The starting design is an 85-residue minibinder that rests two helices and their connecting loop against an AMP-binding enzyme C-terminal domain-containing protein from Pseudomonadota.

Target sequence: MELNDDGSISFVGHADDVITTSGYRVGPFDVESALIEHPAVIEAAVIGKPDPERTELIKAFVVLHAGFQGDDILAEALRQHVRKRLSAHAYPREIAFVRELPKTPSGKIQRFLLRRQEVAQAQPG

Starting binder: SEARRREIIRQIIETIMAILMVMDMIRAVEEHMRRLARGDPGESEEDRREQRIMYNVRRNKRRYLREMKRMLIIRLIMLIIMLMQ

Predicted starting complex, target first:
Amino acid sequence: MELNDDGSISFVGHADDVITTSGYRVGPFDVESALIEHPAVIEAAVIGKPDPERTELIKAFVVLHAGFQGDDILAEALRQHVRKRLSAHAYPREIAFVRELPKTPSGKIQRFLLRRQEVAQAQPG
Amino acid sequence: SEARRREIIRQIIETIMAILMVMDMIRAVEEHMRRLARGDPGESEEDRREQRIMYNVRRNKRRYLREMKRMLIIRLIMLIIMLMQ
Repeated sequence: MELNDDGSISFVGHADDVITTSGYRVGPFDVESALIEHPAVIEAAVIGKPDPERTELIKAFVVLHAGFQGDDILAEALRQHVRKRLSAHAYPREIAFVRELPKTPSGKIQRFLLRRQEVAQAQPG
Repeated sequence: SEARRREIIRQIIETIMAILMVMDMIRAVEEHMRRLARGDPGESEEDRREQRIMYNVRRNKRRYLREMKRMLIIRLIMLIIMLMQ
């Protein structure tokens, strides 16, 4: 099972995390690092959420430092920061403020869990 | 006046609360930096590169927060001096 049909061992690094939105390819790590630059943001996870129009839209899950409120003003400030830092097509169109993120013991964000959650919510039973 | 002194005391309390908040923020950033430095078993080279970049982003943020804390402490000292006048 860990071998490909051609006999190689598949180690698809972070290529699986690349978000394709409106024909552009965006790395979630670049968006996450830009978000964390903001003083209010303690950590961030960025995924590509399936979207009929854009193929994927960029959604960010943001944990705030204590004392900050996750409101529309802050969400817009974060979008503008990422837009300026990266580009007009790389900012998160959806921002969810959450209390915690799924992480490994070393603090690496487990984006696949968040993506799985979003896909499950989009496919009502 | 009494109103002036009450206002200065209010600002002192707010400044102390802001310092405590910034200390908590620094603590959180430092915890993330320590976790990034430990690494995960089986990390790819790409994972290690990302961890190094993220560590530096958090280190720059820690520097910014430490400067903010220093400025708040100076403000606190100034407010205490004003209250004593």

The first helix lies along target Ile42, His65 and Phe68, the second runs from target Phe29 to Pro39, and the connection meets the target loop spanning Lys103 to Lys108. Target residues are always labelled as such; all others are the binder's. These structures and outcomes are computed predictions, and real binding may differ. Each round mutates the template, the best design so far.

Round 1 makes Met25Gln, where the first-helix methionine lies against target His65 and Phe68. In the prediction, this appears to compromise binding severely. No reliable placement emerges, suggesting that this aromatic patch prefers a greasy side chain to an amide.

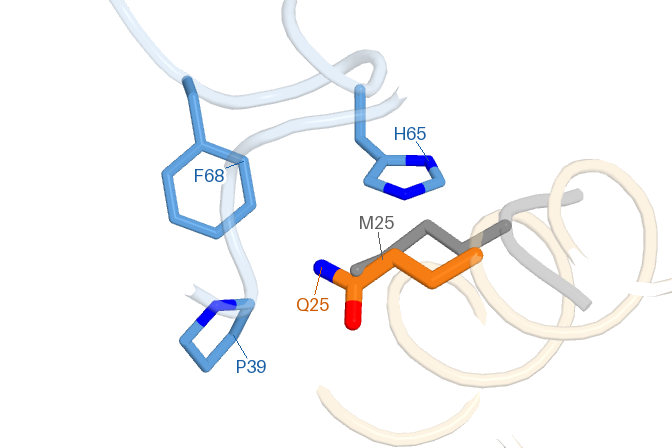
Met25Gln beside target Pro39, His65 and Phe68, with the old side chain gray, the new one orange and target residues blue. In every panel, a dashed line is a polar contact in that particular model; a bond that most other predictions lack is treated as absent in the text.

Round 2 tries Lys61Met in the second helix. The lysine hydrogen-bonds to target His65 and the backbone of target Ile36, His38 and Val41, and touches target Pro39. The mutation is worth a look because it greatly impairs predicted binding. The binder has no dependable position, probably because methionine cannot donate hydrogen bonds to those backbone carbonyls.

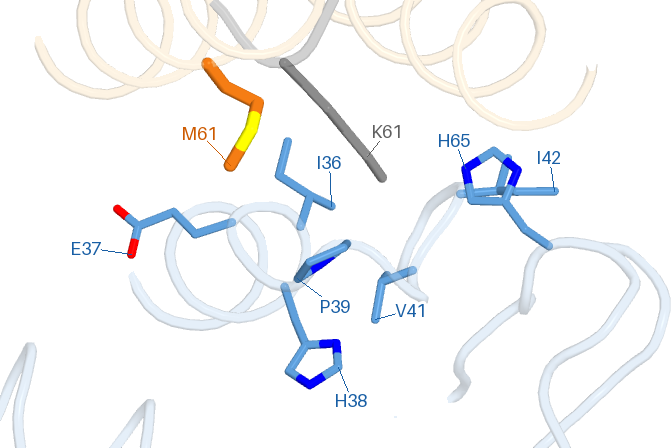
Lys61Met with target Ile36, His38, Pro39, Val41 and His65.

Round 3 pairs Gly39Ser with Asp40Thr in the loop. The glycine grazes target Ser106, while the aspartate hydrogen-bonds to target Thr104 and Ser106. Against the template, the pair is predicted to make a far poorer binder. Docking becomes uncertain, perhaps through altered loop shape, but neither mutation can be blamed alone.

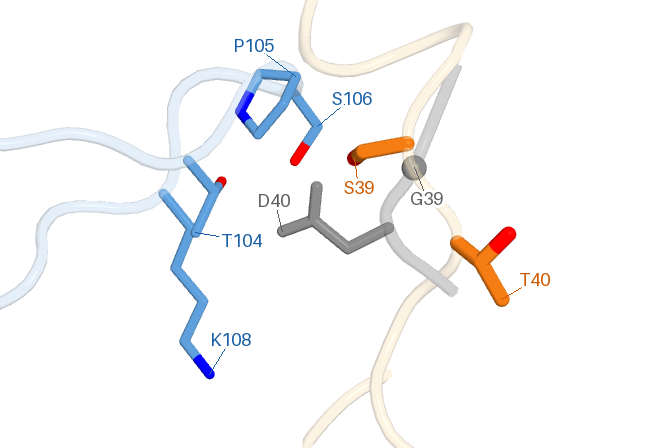
Gly39Ser and Asp40Thr, overlaid on the template's pose, near target Thr104 and Ser106.

Round 4 changes only that glycine beside target Ser106, with Gly39Asn. Modelled binding is on par with the template's, so the starting design stays. Asn39 finds no lasting partner, Met21 picks up target Gly67, and Asp40 loses its hydrogen bonds to the target, which suggests those bonds are dispensable.

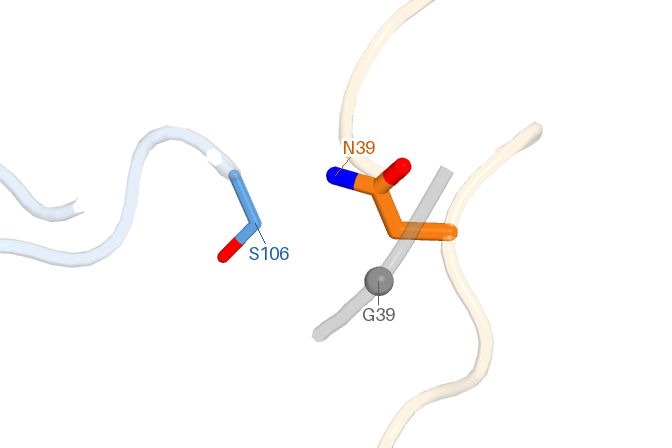
Gly39Asn near target Ser106.

Round 5 makes Arg58Lys, where the second-helix arginine leans on target Ile36 and hydrogen-bonds to the backbone of target Ile42. The variant is computed to bind far less strongly than the template. It finds no convincing fit despite keeping the charge, so arginine's reach and guanidinium group probably matter.

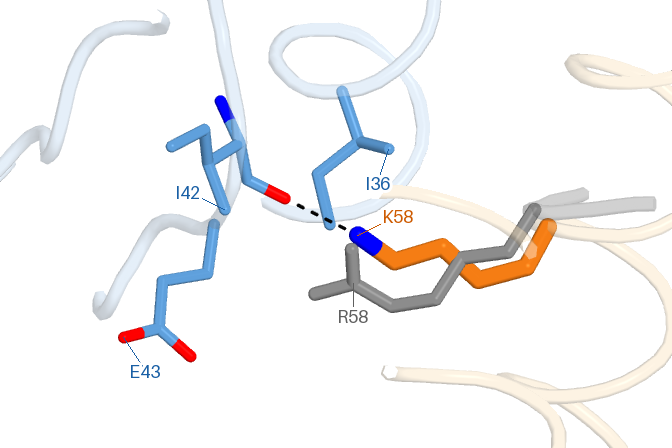
Arg58Lys with target Ile36, Ile42 and Glu43.

Round 6 tries Asp47Tyr, replacing a second-helix salt bridge to target Lys108. In this run it appears to boost predicted binding, and the variant becomes the template. Tyrosine lies against that lysine while Glu43 takes over the salt bridge, a combination that may explain the gain. Asp40 sheds some hydrogen bonding.

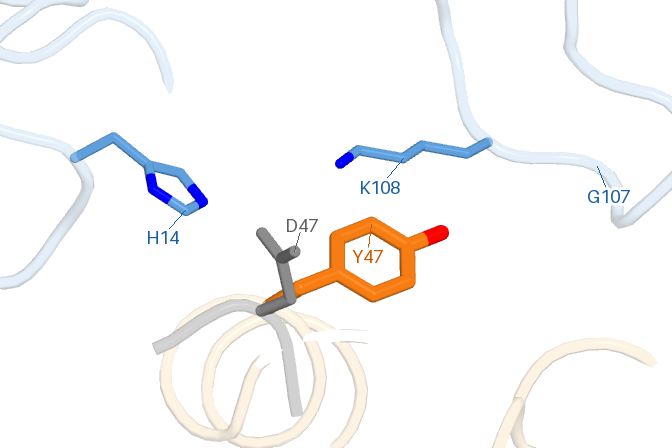
Asp47Tyr with target His14, Gly107 and Lys108.

Round 7 makes Ala28Gly, at a first-helix alanine that now only brushes target His65. The change deserves attention because it impairs modelled binding. Glycine keeps that faint contact, so the cost may lie in a less stable helix.

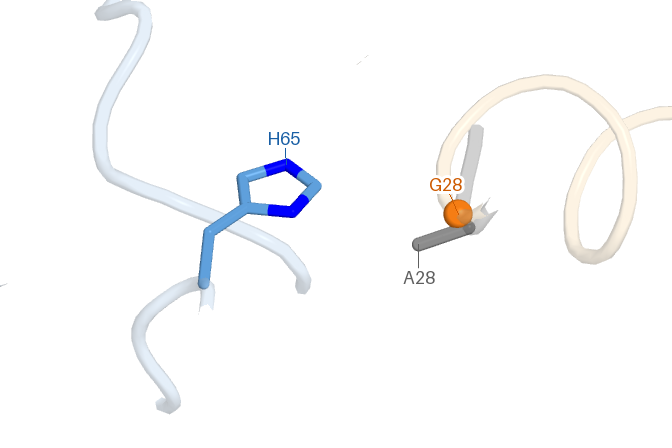
Ala28Gly beside target His65.

Round 8 tries Tyr64Arg, where the second-helix ring rests on target Pro39. This is predicted to leave binding about unchanged, and the template stays. Arginine instead hydrogen-bonds to the backbone of target Glu37, apparently an even trade.

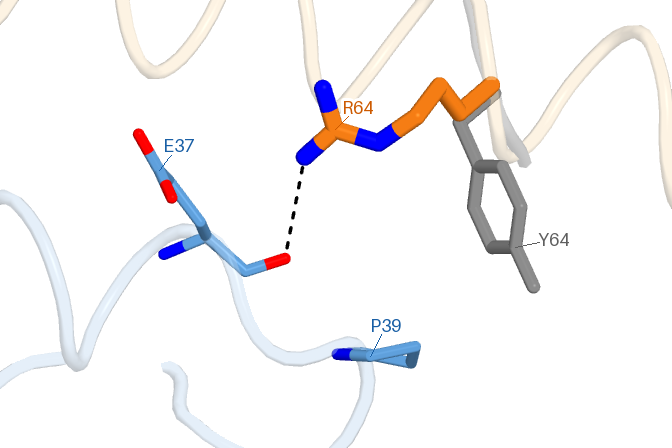
Tyr64Arg with target Glu37 and Pro39.

Round 9 makes Glu50Ile, at a second-helix glutamate lying against target Phe29. Expected binding is far worse than the template's, with no trustworthy placement. A hydrophobic residue might seem to suit a phenylalanine neighbour, and the contacts do not explain the loss.

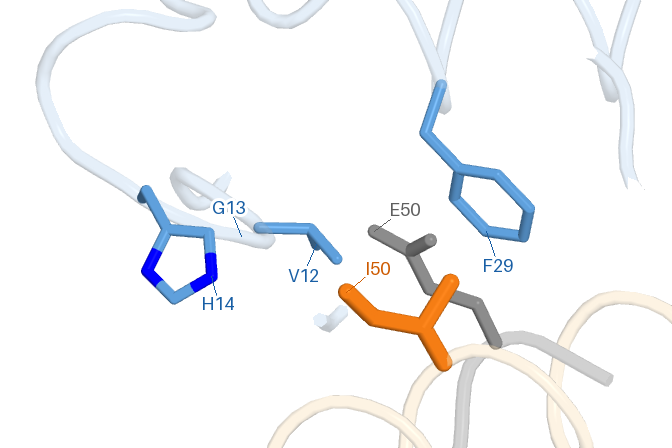
Glu50Ile near target His14 and Phe29.

Round 10 tries Glu43Asp, at the loop residue now salt-bridged to target Lys108. The variant is predicted to bind much less strongly than the template. Its position is unresolved; plausibly the shorter side chain cannot hold its carboxylate near the lysine.

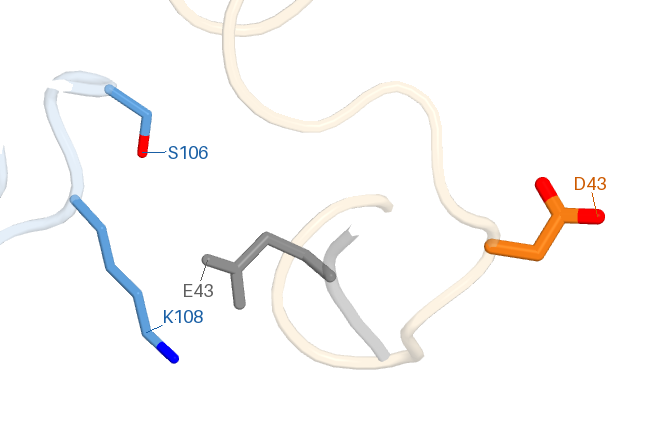
Glu43Asp, overlaid on the template's pose, with target Ser106 and Lys108.

Round 11 makes Arg35Lys in the first helix, where arginine sits near the like charge of target Lys103. By the calculation, this appears to compromise binding badly. No clear docking remains, and since both side chains are positive, that contact offers no explanation.

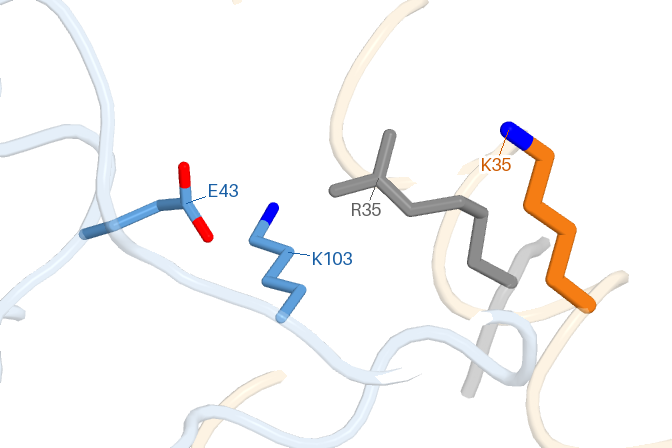
Arg35Lys, overlaid on the template's pose, with target Glu43 and Lys103.

Round 12 tries Leu36Ala, at a first-helix leucine with no persistent target contact in this template. It merits a look because it improves predicted binding, and it is carried forward. Alanine has no steady partner either, but Val57 now meets target Ile36 and Glu37, so trimming the leucine may let the helices settle differently.

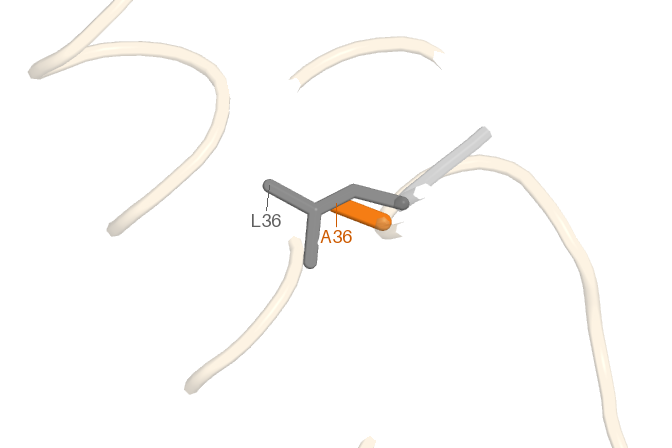
Leu36Ala, with no target residue close enough to show.

Round 13 combines Val29Ile and Lys61Ser. The first-helix valine skims target His65, while the lysine still bonds to the backbone of target Ile36, His38 and Val41. Against the template, the pair is expected to give a much poorer binder. No secure pose results. Serine's short reach is a likely cause, in keeping with Lys61Met, though the two mutations are not separated.

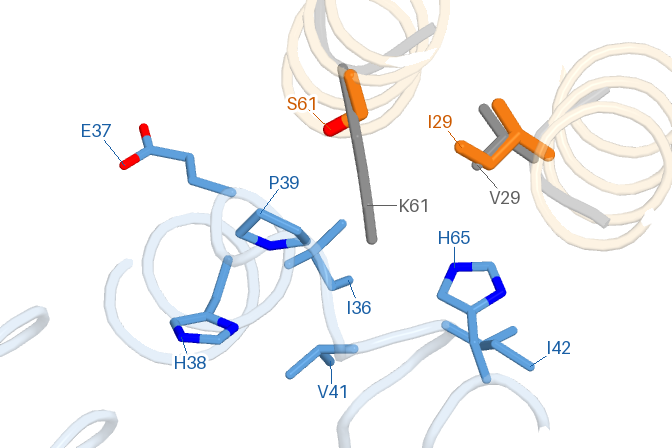
Val29Ile and Lys61Ser, overlaid on the template's pose, with target Ile36, His38, Val41 and His65.

Round 14 combines Ala28Ile and Tyr47Asp. The alanine just reaches target His65, and the tyrosine lies against target His14 and Lys108. Computed binding is better than the template's, and both mutations are kept. Ile28 fits against target Ile42 and His65, and Asp47 restores its salt bridge to target Lys108. His32 adds contact with target Glu43, Arg35 with target Ser106 and Asp40 with target Thr104, while Val57 leaves target Glu37. Fuller hydrophobic packing at position 28 is a reasonable explanation, but it is not tested alone.

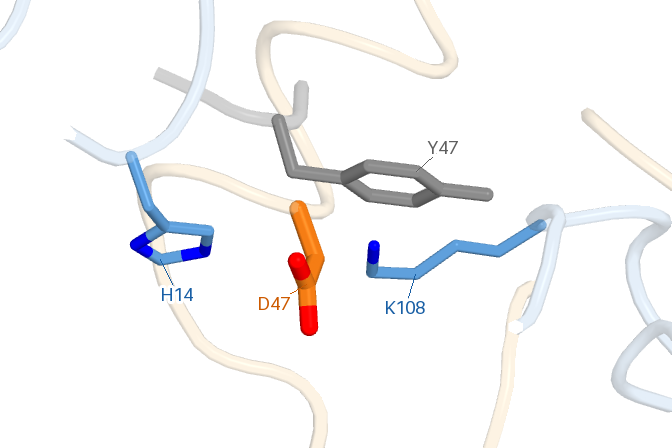
Tyr47Asp with target His14 and Lys108.

Round 15 makes Glu46Ala, where the second-helix glutamate touches target His14. The variant is modelled to bind about as strongly as the template and is not adopted. Alanine keeps the contact, so the carboxylate seems to add little.

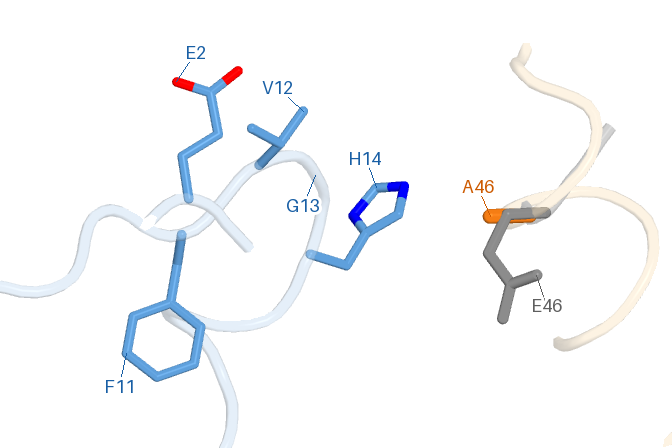
Glu46Ala near target Phe11, Val12, Gly13 and His14.

Round 16 tries Arg58His, with the arginine still engaging target Ile36 and the backbone of target Ile42. In the model, this appears to weaken binding. Histidine scarcely reaches either residue, Arg35 leaves target Ser106, and Asp40 loses hydrogen bonds to the target loop. As with lysine, insufficient reach is the likely problem.

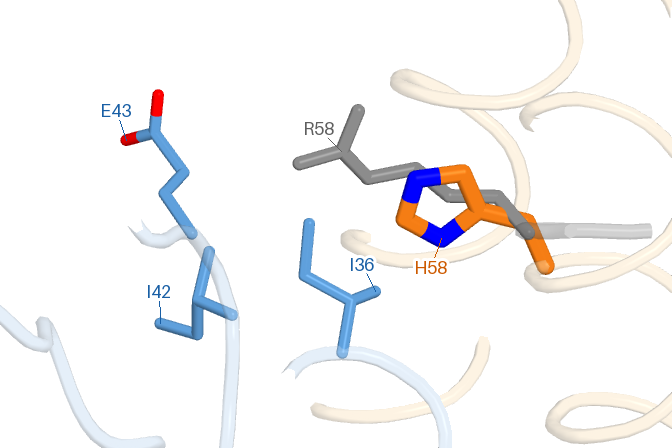
Arg58His with target Ile36, Ile42 and Glu43.

Round 17 pairs Ile28Ala with Glu50Ile, at residues touching target Ile42 and His65, and target Phe29, respectively. The pair is worth examining because it sharply impairs predicted binding. Ala28 keeps target Ile42 but loses target His65, which Lys61 now hydrogen-bonds. Ile50 still meets target Phe29, while Met54 leaves target Ser33. Both mutations may contribute, since packing shrinks at position 28 and Glu50Ile fares badly alone in round 9.

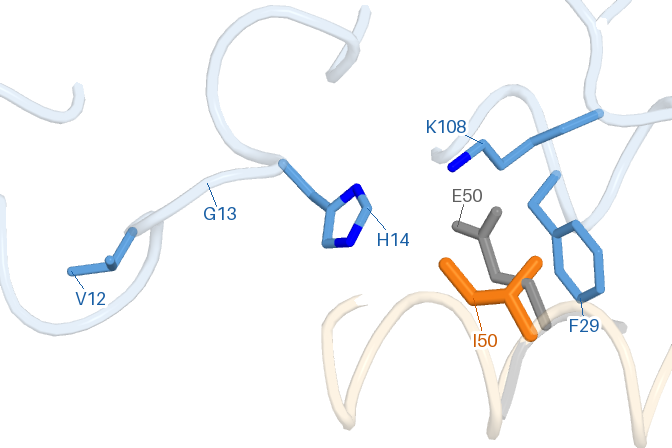
Glu50Ile with target His14, Phe29 and Lys108.

The best design overall is the round 14 variant, which differs from the start by Ala28Ile and Leu36Ala, with position 47 back to aspartate. It is predicted to bind far better than the start, with a confidently modelled interface.

Final binder: SEARRREIIRQIIETIMAILMVMDMIRIVEEHMRRAARGDPGESEEDRREQRIMYNVRRNKRRYLREMKRMLIIRLIMLIIMLMQ

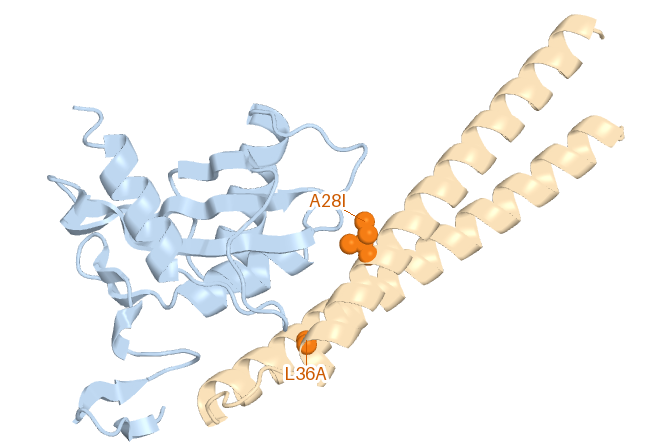
The final complex, with the target pale blue, the binder pale orange and the Ala28Ile and Leu36Ala side chains as orange spheres.

The predictions favor hydrophobic side chains on the first helix, with Met25 and Ile28 covering target Ile42, His65 and Phe68, and a small alanine at position 36. On the second helix they favor long hydrogen-bond donors, Arg58 and Lys61, reaching the target backbone between Ile36 and Ile42, while Glu50 and the untested Ile53 and Met54 cover target Phe29. Target Lys108 seems to want an acidic partner, either Asp47 or, when position 47 is tyrosine, Glu43.

Gly39Asn, Glu46Ala and Tyr64Arg look tolerated. The predictions argue against glutamine at 25, glycine at 28, isoleucine at 50 and the paired Gly39Ser and Asp40Thr, and against replacing Arg35, Arg58, Lys61 or a salt-bridging Glu43. At 35, 43 and 58, even a shorter side chain of the same charge is expected to cost a great deal.